Scientist: A tyrosine stands out on one strand of our target, a phage ABA sandwich domain-containing protein. We begin with an 89-residue minibinder.

Target: MSDRELIRLAAKAAGVNGPQVQGFDGMVIGNERDGHIFWNPLKDNGDALRLAVDLRMEVYHGEDEGAAVYASYTNPSRAAIAYMIEYYDDINNMGDPYAATRRAIVRAAAQIGENNGN

Starting binder: GELLAEAGPVRVRLKRSGDGRPAPYRVIEVDAGETIDIYIPRELVRNPEDAEELVRELAPLVRSIPDLRELLRRLKEAIRRVHRRIRRR

Structure prediction before any mutation:
């Protein structure tokens, strides 16, 4: 699943409305008159944090520090859990624990968004 | 989806994304009064042997823990334990 698709599904889970424009994986909110807000929780710490908080996610850092981060969401009404793991040294994360944390959050949110659309 | 492993009330299956591509996740199905779906990354369950280890670790918990909130907490802990073991290989 591409980063663009992950972000689209995460936006769906968060109720973030706006188009995805060519050349930008994130969502663009607003208009020319009022200005644009760029939303990309894979790249922006604030967007990721707000996403995790708004969805009431659990974020857990592994006991063997520097290895992995886990993000989870429980949907009691659907008896479903999204539970995602990101390794710091994964090619997508480039050894950056902040990137890994953002990606775990976005992947868990994307699972929620995929399930809600179906 | 394709069944990878099963032990008592616990199964691991493959899934596809809404666009028809193989999903970046696996599903653990847990029967605890109703079916609970736990979506986990494919890295945790890369092959049938990983799936077998996972279902063997989780099944006793489902049998022994009647309170759903406690069960879910214990399942999450067990999944992390299995992941650490698989990663060391």
């Amino acid at each position: 699943m591409s980063d663009r698709e992950l972000i689209r599904l995460a936006a769906k889970a968060a109720g973030v409305n706006g188009p995805q424009v060519q050349g930008f994986d994130g969502m663009v909110i607003g208009n020319e008159r009022d200005g644009h807000i760029f939303w990309n929780p894979l790249k922006d710490n604030g967007d990721a944090l707000r996403l995790a908080v708004d969805l009431r996610m659990e974020v857990y850092h592994g006991e063997d520090e520097g290895a992995a981060v886990y993000a989870s969401y429980t949907n009691p009404s659907r008896a479903a859990i999204a539970y995602m793991i990101e390794y710091y040294d994964d090619i997508n994360n480039m050894g950056d624990p902040y990137a890994a944390t953002r990606r775990a959050i976005v992947r868990a949110a994307a699972q929620i968004g995929e399930n809600n659309g179906n | 989806g394709e069944l990878l492993a099963e032990a008592g009330p616990v199964r691991v299956r493959l899934k596809r994304s809404g666009d028809g591509r193989p999903a970046p996740y696996r599903v653990i199905e847990v029967d605890a009064g109703e079916t609970i779906d736990i979506y986990i990354p494919r890295e945790l369950v890369r092959n049938p042997e990983d799936a077998e280890e996972l279902v063997r670790e989780l099944a006793p918990l489902v049998r022994s823990i009647p309170d759903l909130r406690e069960l879910l907490r214990r399942l999450k802990e067990a999944i992390r334990r299995v992941h650490r073991r698989i990663r060391r290989r």

Colleague: That is the target's Tyr83. The starting binder has no reliable docked position. Every structure and outcome here is a computational prediction, with no experimental measurement behind it.

Scientist: What does Ser17 to Asp do, in a binder loop?

Colleague: With no pose, the serine has no known partners. The mutation is predicted to be tolerated, but the binder still fails to settle, so we keep the starting design.

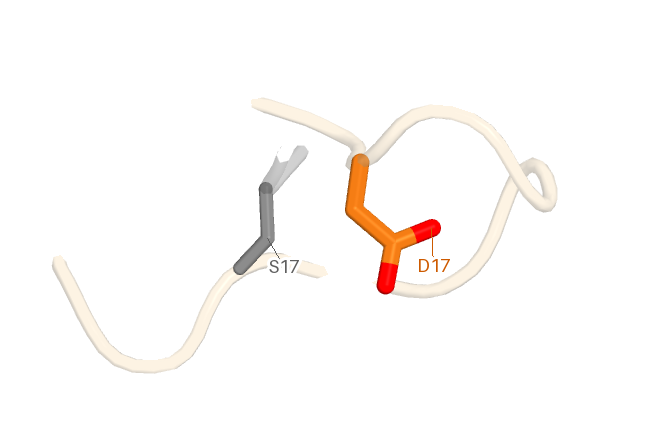
Ser17 to Asp, with the old binder overlaid on the new pose and the old side chain gray, the new orange; target residues, blue in close-ups, are too distant to appear. Each close-up shows one of several predicted models, with close polar atoms joined by dashes; a bond that most other predictions lack is treated as absent in the text.

Scientist: And Asp37 to Ser, on the binder's fourth strand, also without known contacts?

Colleague: That ranks better and becomes the working design. A pose emerges, with Ser37 making backbone hydrogen bonds to the target's Ala79 and Ile81. Plausibly, a small neutral residue lets the strands pair where a charge is costly to bury.

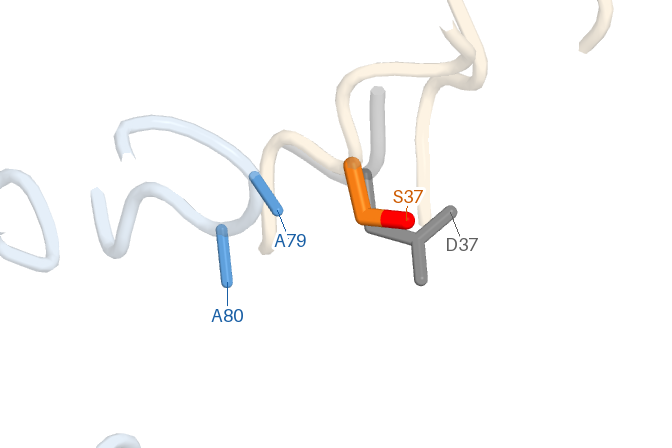
Asp37 to Ser, with target Ala79 and Ala80.

Scientist: The binder's Tyr25, on its third strand, rests against target Gln111. What about Tyr25 to Ala?

Colleague: The ranking hardly moves, and tyrosine stays. Alanine makes no lasting contact, while binder Arg21 gains salt bridges to target Glu5 and Glu114 but nears the like-charged Arg8. Either tyrosine contributes little or these shifts compensate.

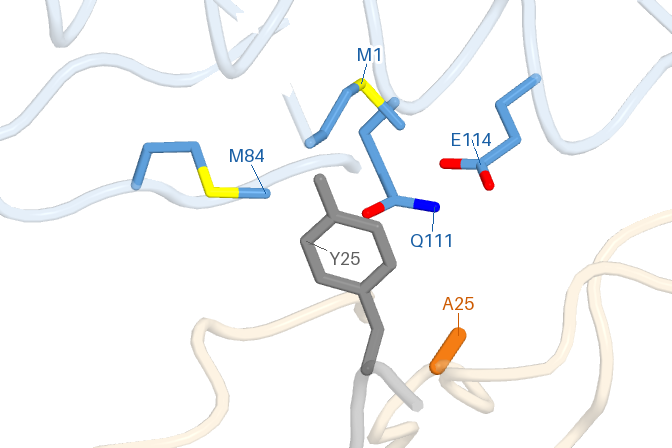
Tyr25 to Ala, with target Met1, Met84, Gln111 and Glu114.

Scientist: Next is Arg87 to Leu, in the binder's second helix. The arginine lies against target Tyr87 and hydrogen-bonds to the Gly66 backbone.

Colleague: It is predicted to be damaging and is dropped. The pose becomes uncertain, perhaps because leucine lacks arginine's reach and hydrogen-bond donors.

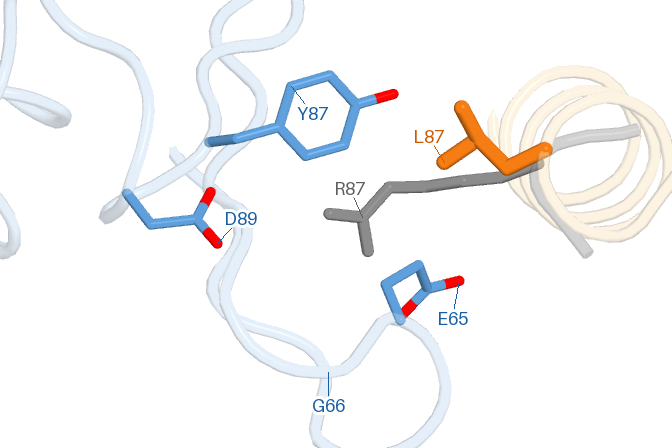
Arg87 to Leu, with target Glu65, Gly66, Tyr87 and Asp89.

Scientist: How does Thr35 to Tyr fare? This fourth-strand threonine only grazes target Ala79.

Colleague: It ranks worse, so threonine remains. No dependable pose survives, and so faint an original contact doesn't explain why.

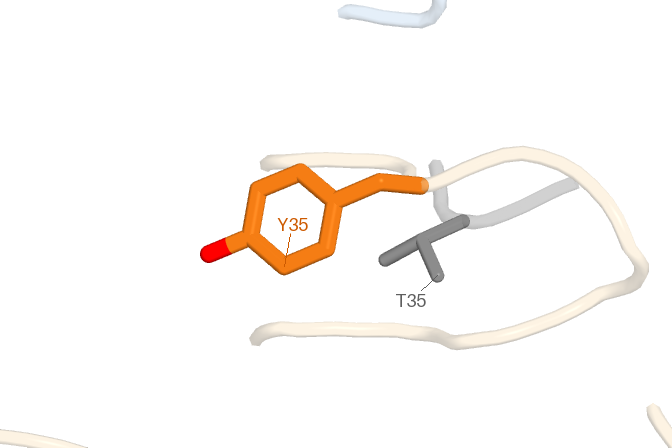
Thr35 to Tyr, with no target residue near enough to draw.

Scientist: Suppose we combine Arg69 to Tyr with Arg87 to Ala in the second helix. Arg69 has no regular partner, while Arg87 meets target Gly66 and Tyr87.

Colleague: The modelled interface deteriorates sharply, and neither is kept. The pose is lost, as with Leu87, which fits a need for arginine there, although Tyr69 may share the blame.

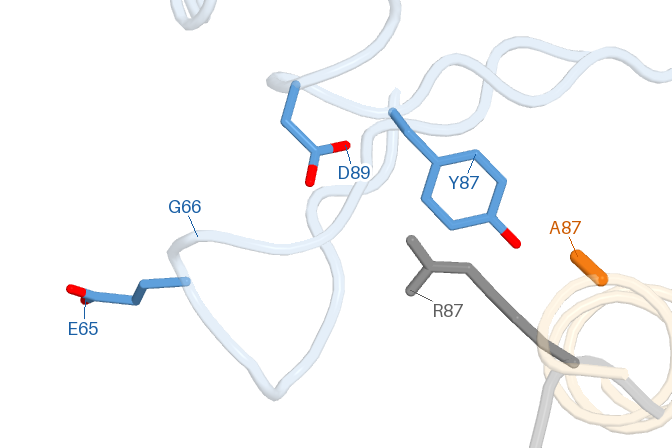
Arg87 to Ala, with target Glu65, Gly66, Tyr87 and Asp89.

Scientist: What about Tyr39 to Phe? On the fourth strand, Tyr39 pairs its backbone with target Ile81 and Tyr83, leans on Gln111 and Asn115, and hydrogen-bonds to Asn115.

Colleague: The variant is predicted to bind more weakly and is set aside. It has no convincing pose. Only the hydroxyl is removed, suggesting that this polar tip helps position the binder.

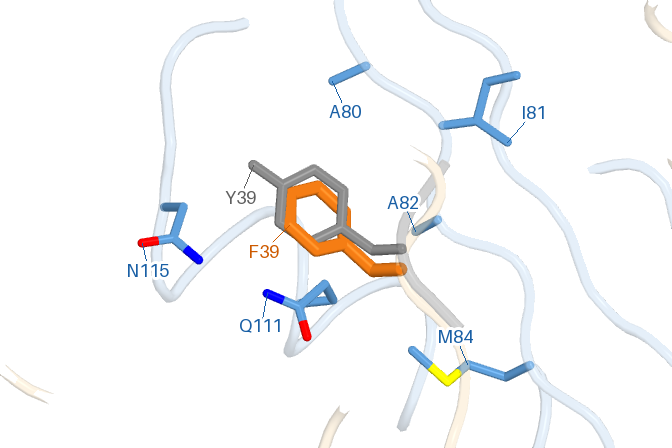
Tyr39 to Phe, with target Ala80, Ile81, Ala82, Met84, Gln111 and Asn115.

Scientist: Now Lys15 to Ala with Tyr25 to Trp. Lys15, in a loop, has no stable target contact, and Tyr25 touches Gln111.

Colleague: The pair is predicted to be advantageous, and both enter the working design. Ala15 stays off the target, while Trp25 covers Met84, Ala110 and Gln111 and hydrogen-bonds to Glu114. Binder Pro24 reaches Met1 and Arg87 forms a salt bridge with Asp89, though Tyr39 stops nestling against Asn115. The larger ring may be responsible, but this variant alone can't establish that.

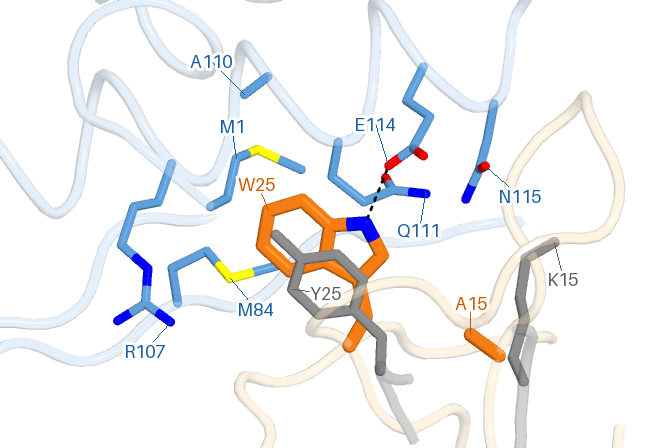
Tyr25 to Trp and Lys15 to Ala, with target Met1, Met84, Arg107, Ala110, Gln111, Glu114 and Asn115.

Scientist: What happens with Trp25 to Tyr, keeping Ala15 but changing the ring that spans Met84, Ala110, Gln111 and Glu114?

Colleague: It ranks worse, so tryptophan stays. Tyrosine touches only Gln111. Binder Tyr39 regains Asn115, but Pro24, Ile36 and Arg87 lose their contacts with Met1, Ala79 and Asp89. This isolates a benefit from tryptophan, which probably fills a patch that tyrosine and alanine both leave open.

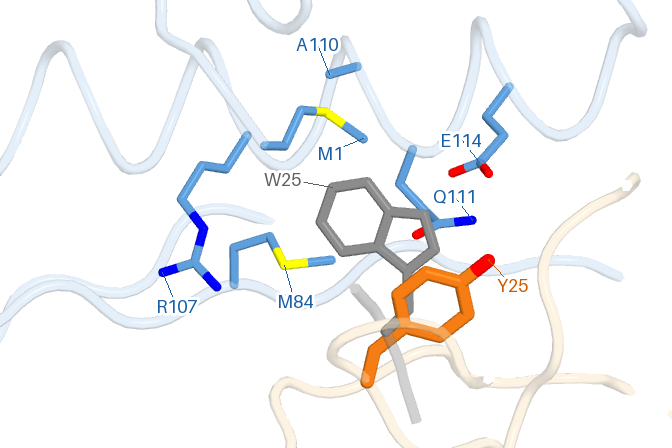
Trp25 to Tyr, with target Met1, Met84, Arg107, Ala110, Gln111 and Glu114.

Scientist: And Trp25 to Tyr, at that same patch, plus Ser37 to Thr, where the backbone pairs with Ala79 and Ile81?

Colleague: The modelled interface deteriorates, and the working design stands. Thr37 preserves the pairing, while Tyr25 again reaches only Gln111. Losing tryptophan could account for the result, so threonine's own effect is unclear.

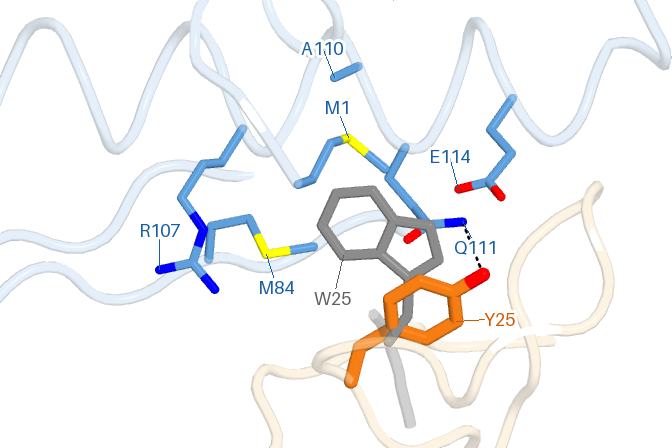
Trp25 to Tyr, with target Met1, Met84, Arg107, Ala110, Gln111 and Glu114.

Scientist: The binder's Ser17 now sits against target Glu114. What does Ser17 to Leu do?

Colleague: It is predicted to bind much more tightly, and we carry it forward. Leu17 contacts both Met1 and Glu114. The backbone of binder Gly18 hydrogen-bonds to Glu114, while Trp25 trades its own bond there for packing. Leucine likely buries nonpolar surface beside the methionine. Aspartate offers little such surface, though it was tried before any pose existed.

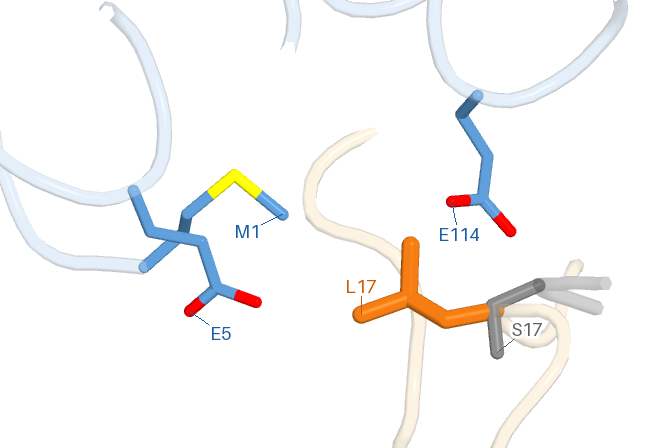
Ser17 to Leu, with target Met1, Glu5 and Glu114.

Scientist: Consider Tyr39 to Leu with Ile79 to Tyr. Tyr39 pairs with the target strand and touches Gln111, while Ile79, in the second helix, presses on Tyr83.

Colleague: That ranks far worse, and both are discarded. The binder no longer docks reliably. Leucine may underfill one place or tyrosine crowd the other, but we can't separate them here.

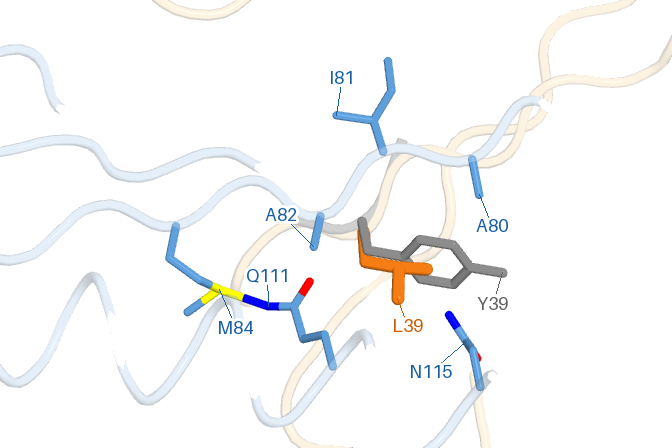
Tyr39 to Leu, with target Ala80, Ile81, Ala82, Met84, Gln111 and Asn115.

Scientist: In that helix, His83 lies against target Ile85 and Tyr87. What about His83 to Thr?

Colleague: The modelled interface improves, so Thr83 joins the working design. It only brushes those residues, but binder Pro41 now meets Arg107 and Leu44 meets Ile85. Its own contacts don't explain the gain; perhaps a smaller side chain lets other parts settle closer.

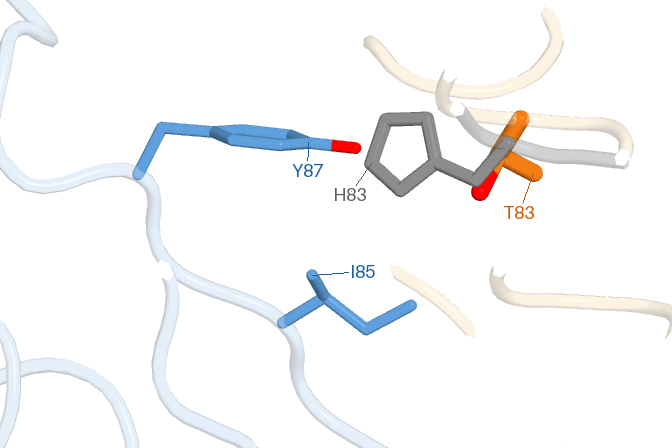
His83 to Thr, with target Ile85 and Tyr87.

Scientist: And Ile79 to Thr, where the binder's isoleucine meets target Tyr83?

Colleague: It is predicted to be severely damaging, so isoleucine is retained. Threonine still touches Tyr83, but being smaller and polar, it presumably makes a poorer partner for the ring.

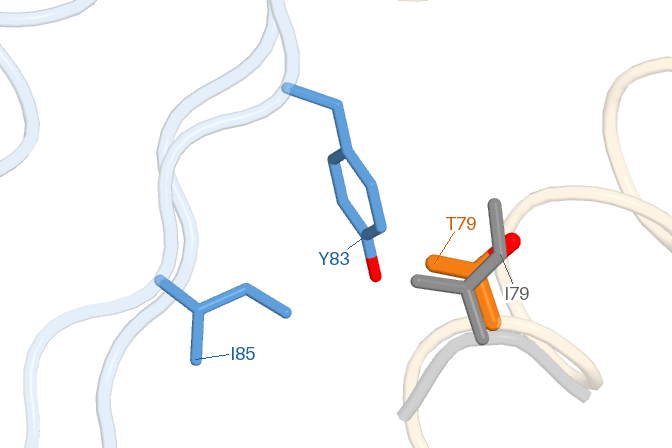
Ile79 to Thr, with target Tyr83 and Ile85.

Scientist: What of Tyr39 to Leu with Lys76 to Arg? Tyr39 still meets Ile81, Tyr83 and Gln111. Lys76, in the second helix, forms a salt bridge with target Glu58, hydrogen-bonds to Ser72 and lies along Tyr83.

Colleague: This variant ranks much worse and isn't adopted. Its pose is unresolved. Both variants containing Leu39 lose the pose, casting suspicion on leucine, though each has another mutation.

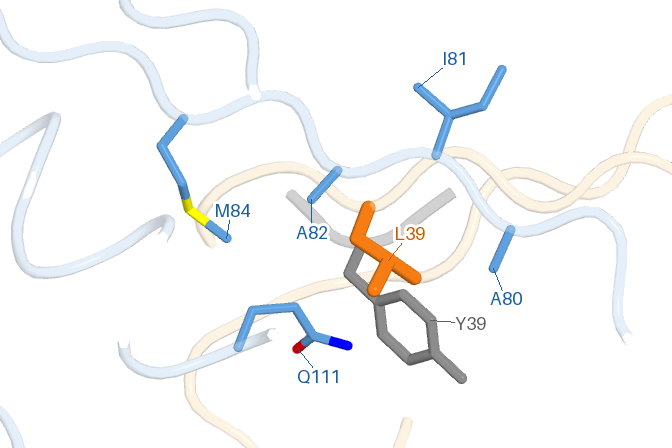
Tyr39 to Leu, with target Ala80, Ile81, Ala82, Met84 and Gln111.

Scientist: And Lys76 to Arg alone, starting from those contacts with Glu58, Ser72 and Tyr83?

Colleague: It is predicted to bind more weakly, so lysine stays. Arginine keeps those contacts and adds a hydrogen bond to Thr74, so the contacts don't explain the decline. Because the pose survives here, Leu39 appears to cause the further loss in the preceding pair.

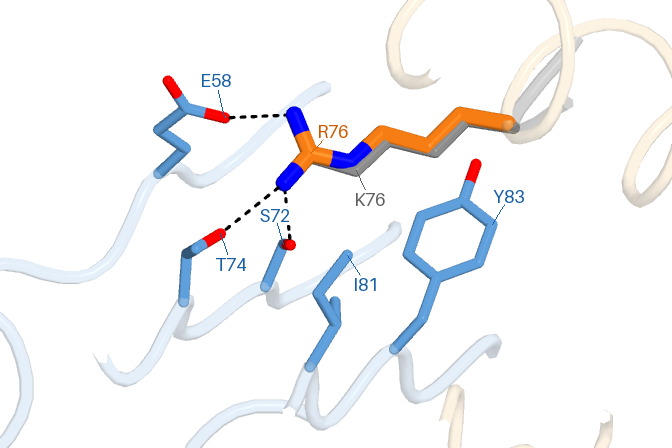
Lys76 to Arg, with target Glu58, Ser72, Thr74, Ile81 and Tyr83.

Scientist: Which design comes out best overall?

Colleague: The one carrying Lys15 to Ala, Ser17 to Leu, Tyr25 to Trp, Asp37 to Ser and His83 to Thr. It ranks far better than the start, with a confidently predicted interface.

Final binder: GELLAEAGPVRVRLARLGDGRPAPWRVIEVDAGETISIYIPRELVRNPEDAEELVRELAPLVRSIPDLRELLRRLKEAIRRVTRRIRRR

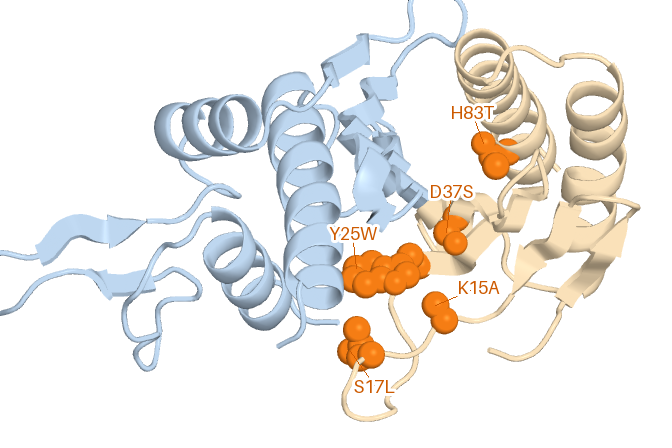
The final complex, with the target pale blue, the binder pale orange and the side chains that differ from the start as orange spheres.

Scientist: So what does this target want from a binder?

Colleague: The predictions favor a strand that pairs with target Ala79, Ile81 and Tyr83, with small, neutral serine at binder position 37 and tyrosine at 39. Beside it, they favor large nonpolar side chains: Trp25 over target Met84, Ala110, Gln111 and Glu114, and Leu17 against Met1 and Glu114.

On the binder's helix, they favor hydrophobic Ile79 against the target's Tyr83, Lys76 beside that ring and reaching Glu58, a compact threonine at 83, and long, positively charged Arg87 by target Tyr87 and Asp89.

They argue against aspartate at binder position 37, tyrosine at 35, phenylalanine or leucine at 39, and reverting Trp25 to tyrosine. They also disfavor threonine at 79, leucine at 87 and arginine at 76, where even an extra hydrogen bond comes with a worse ranking.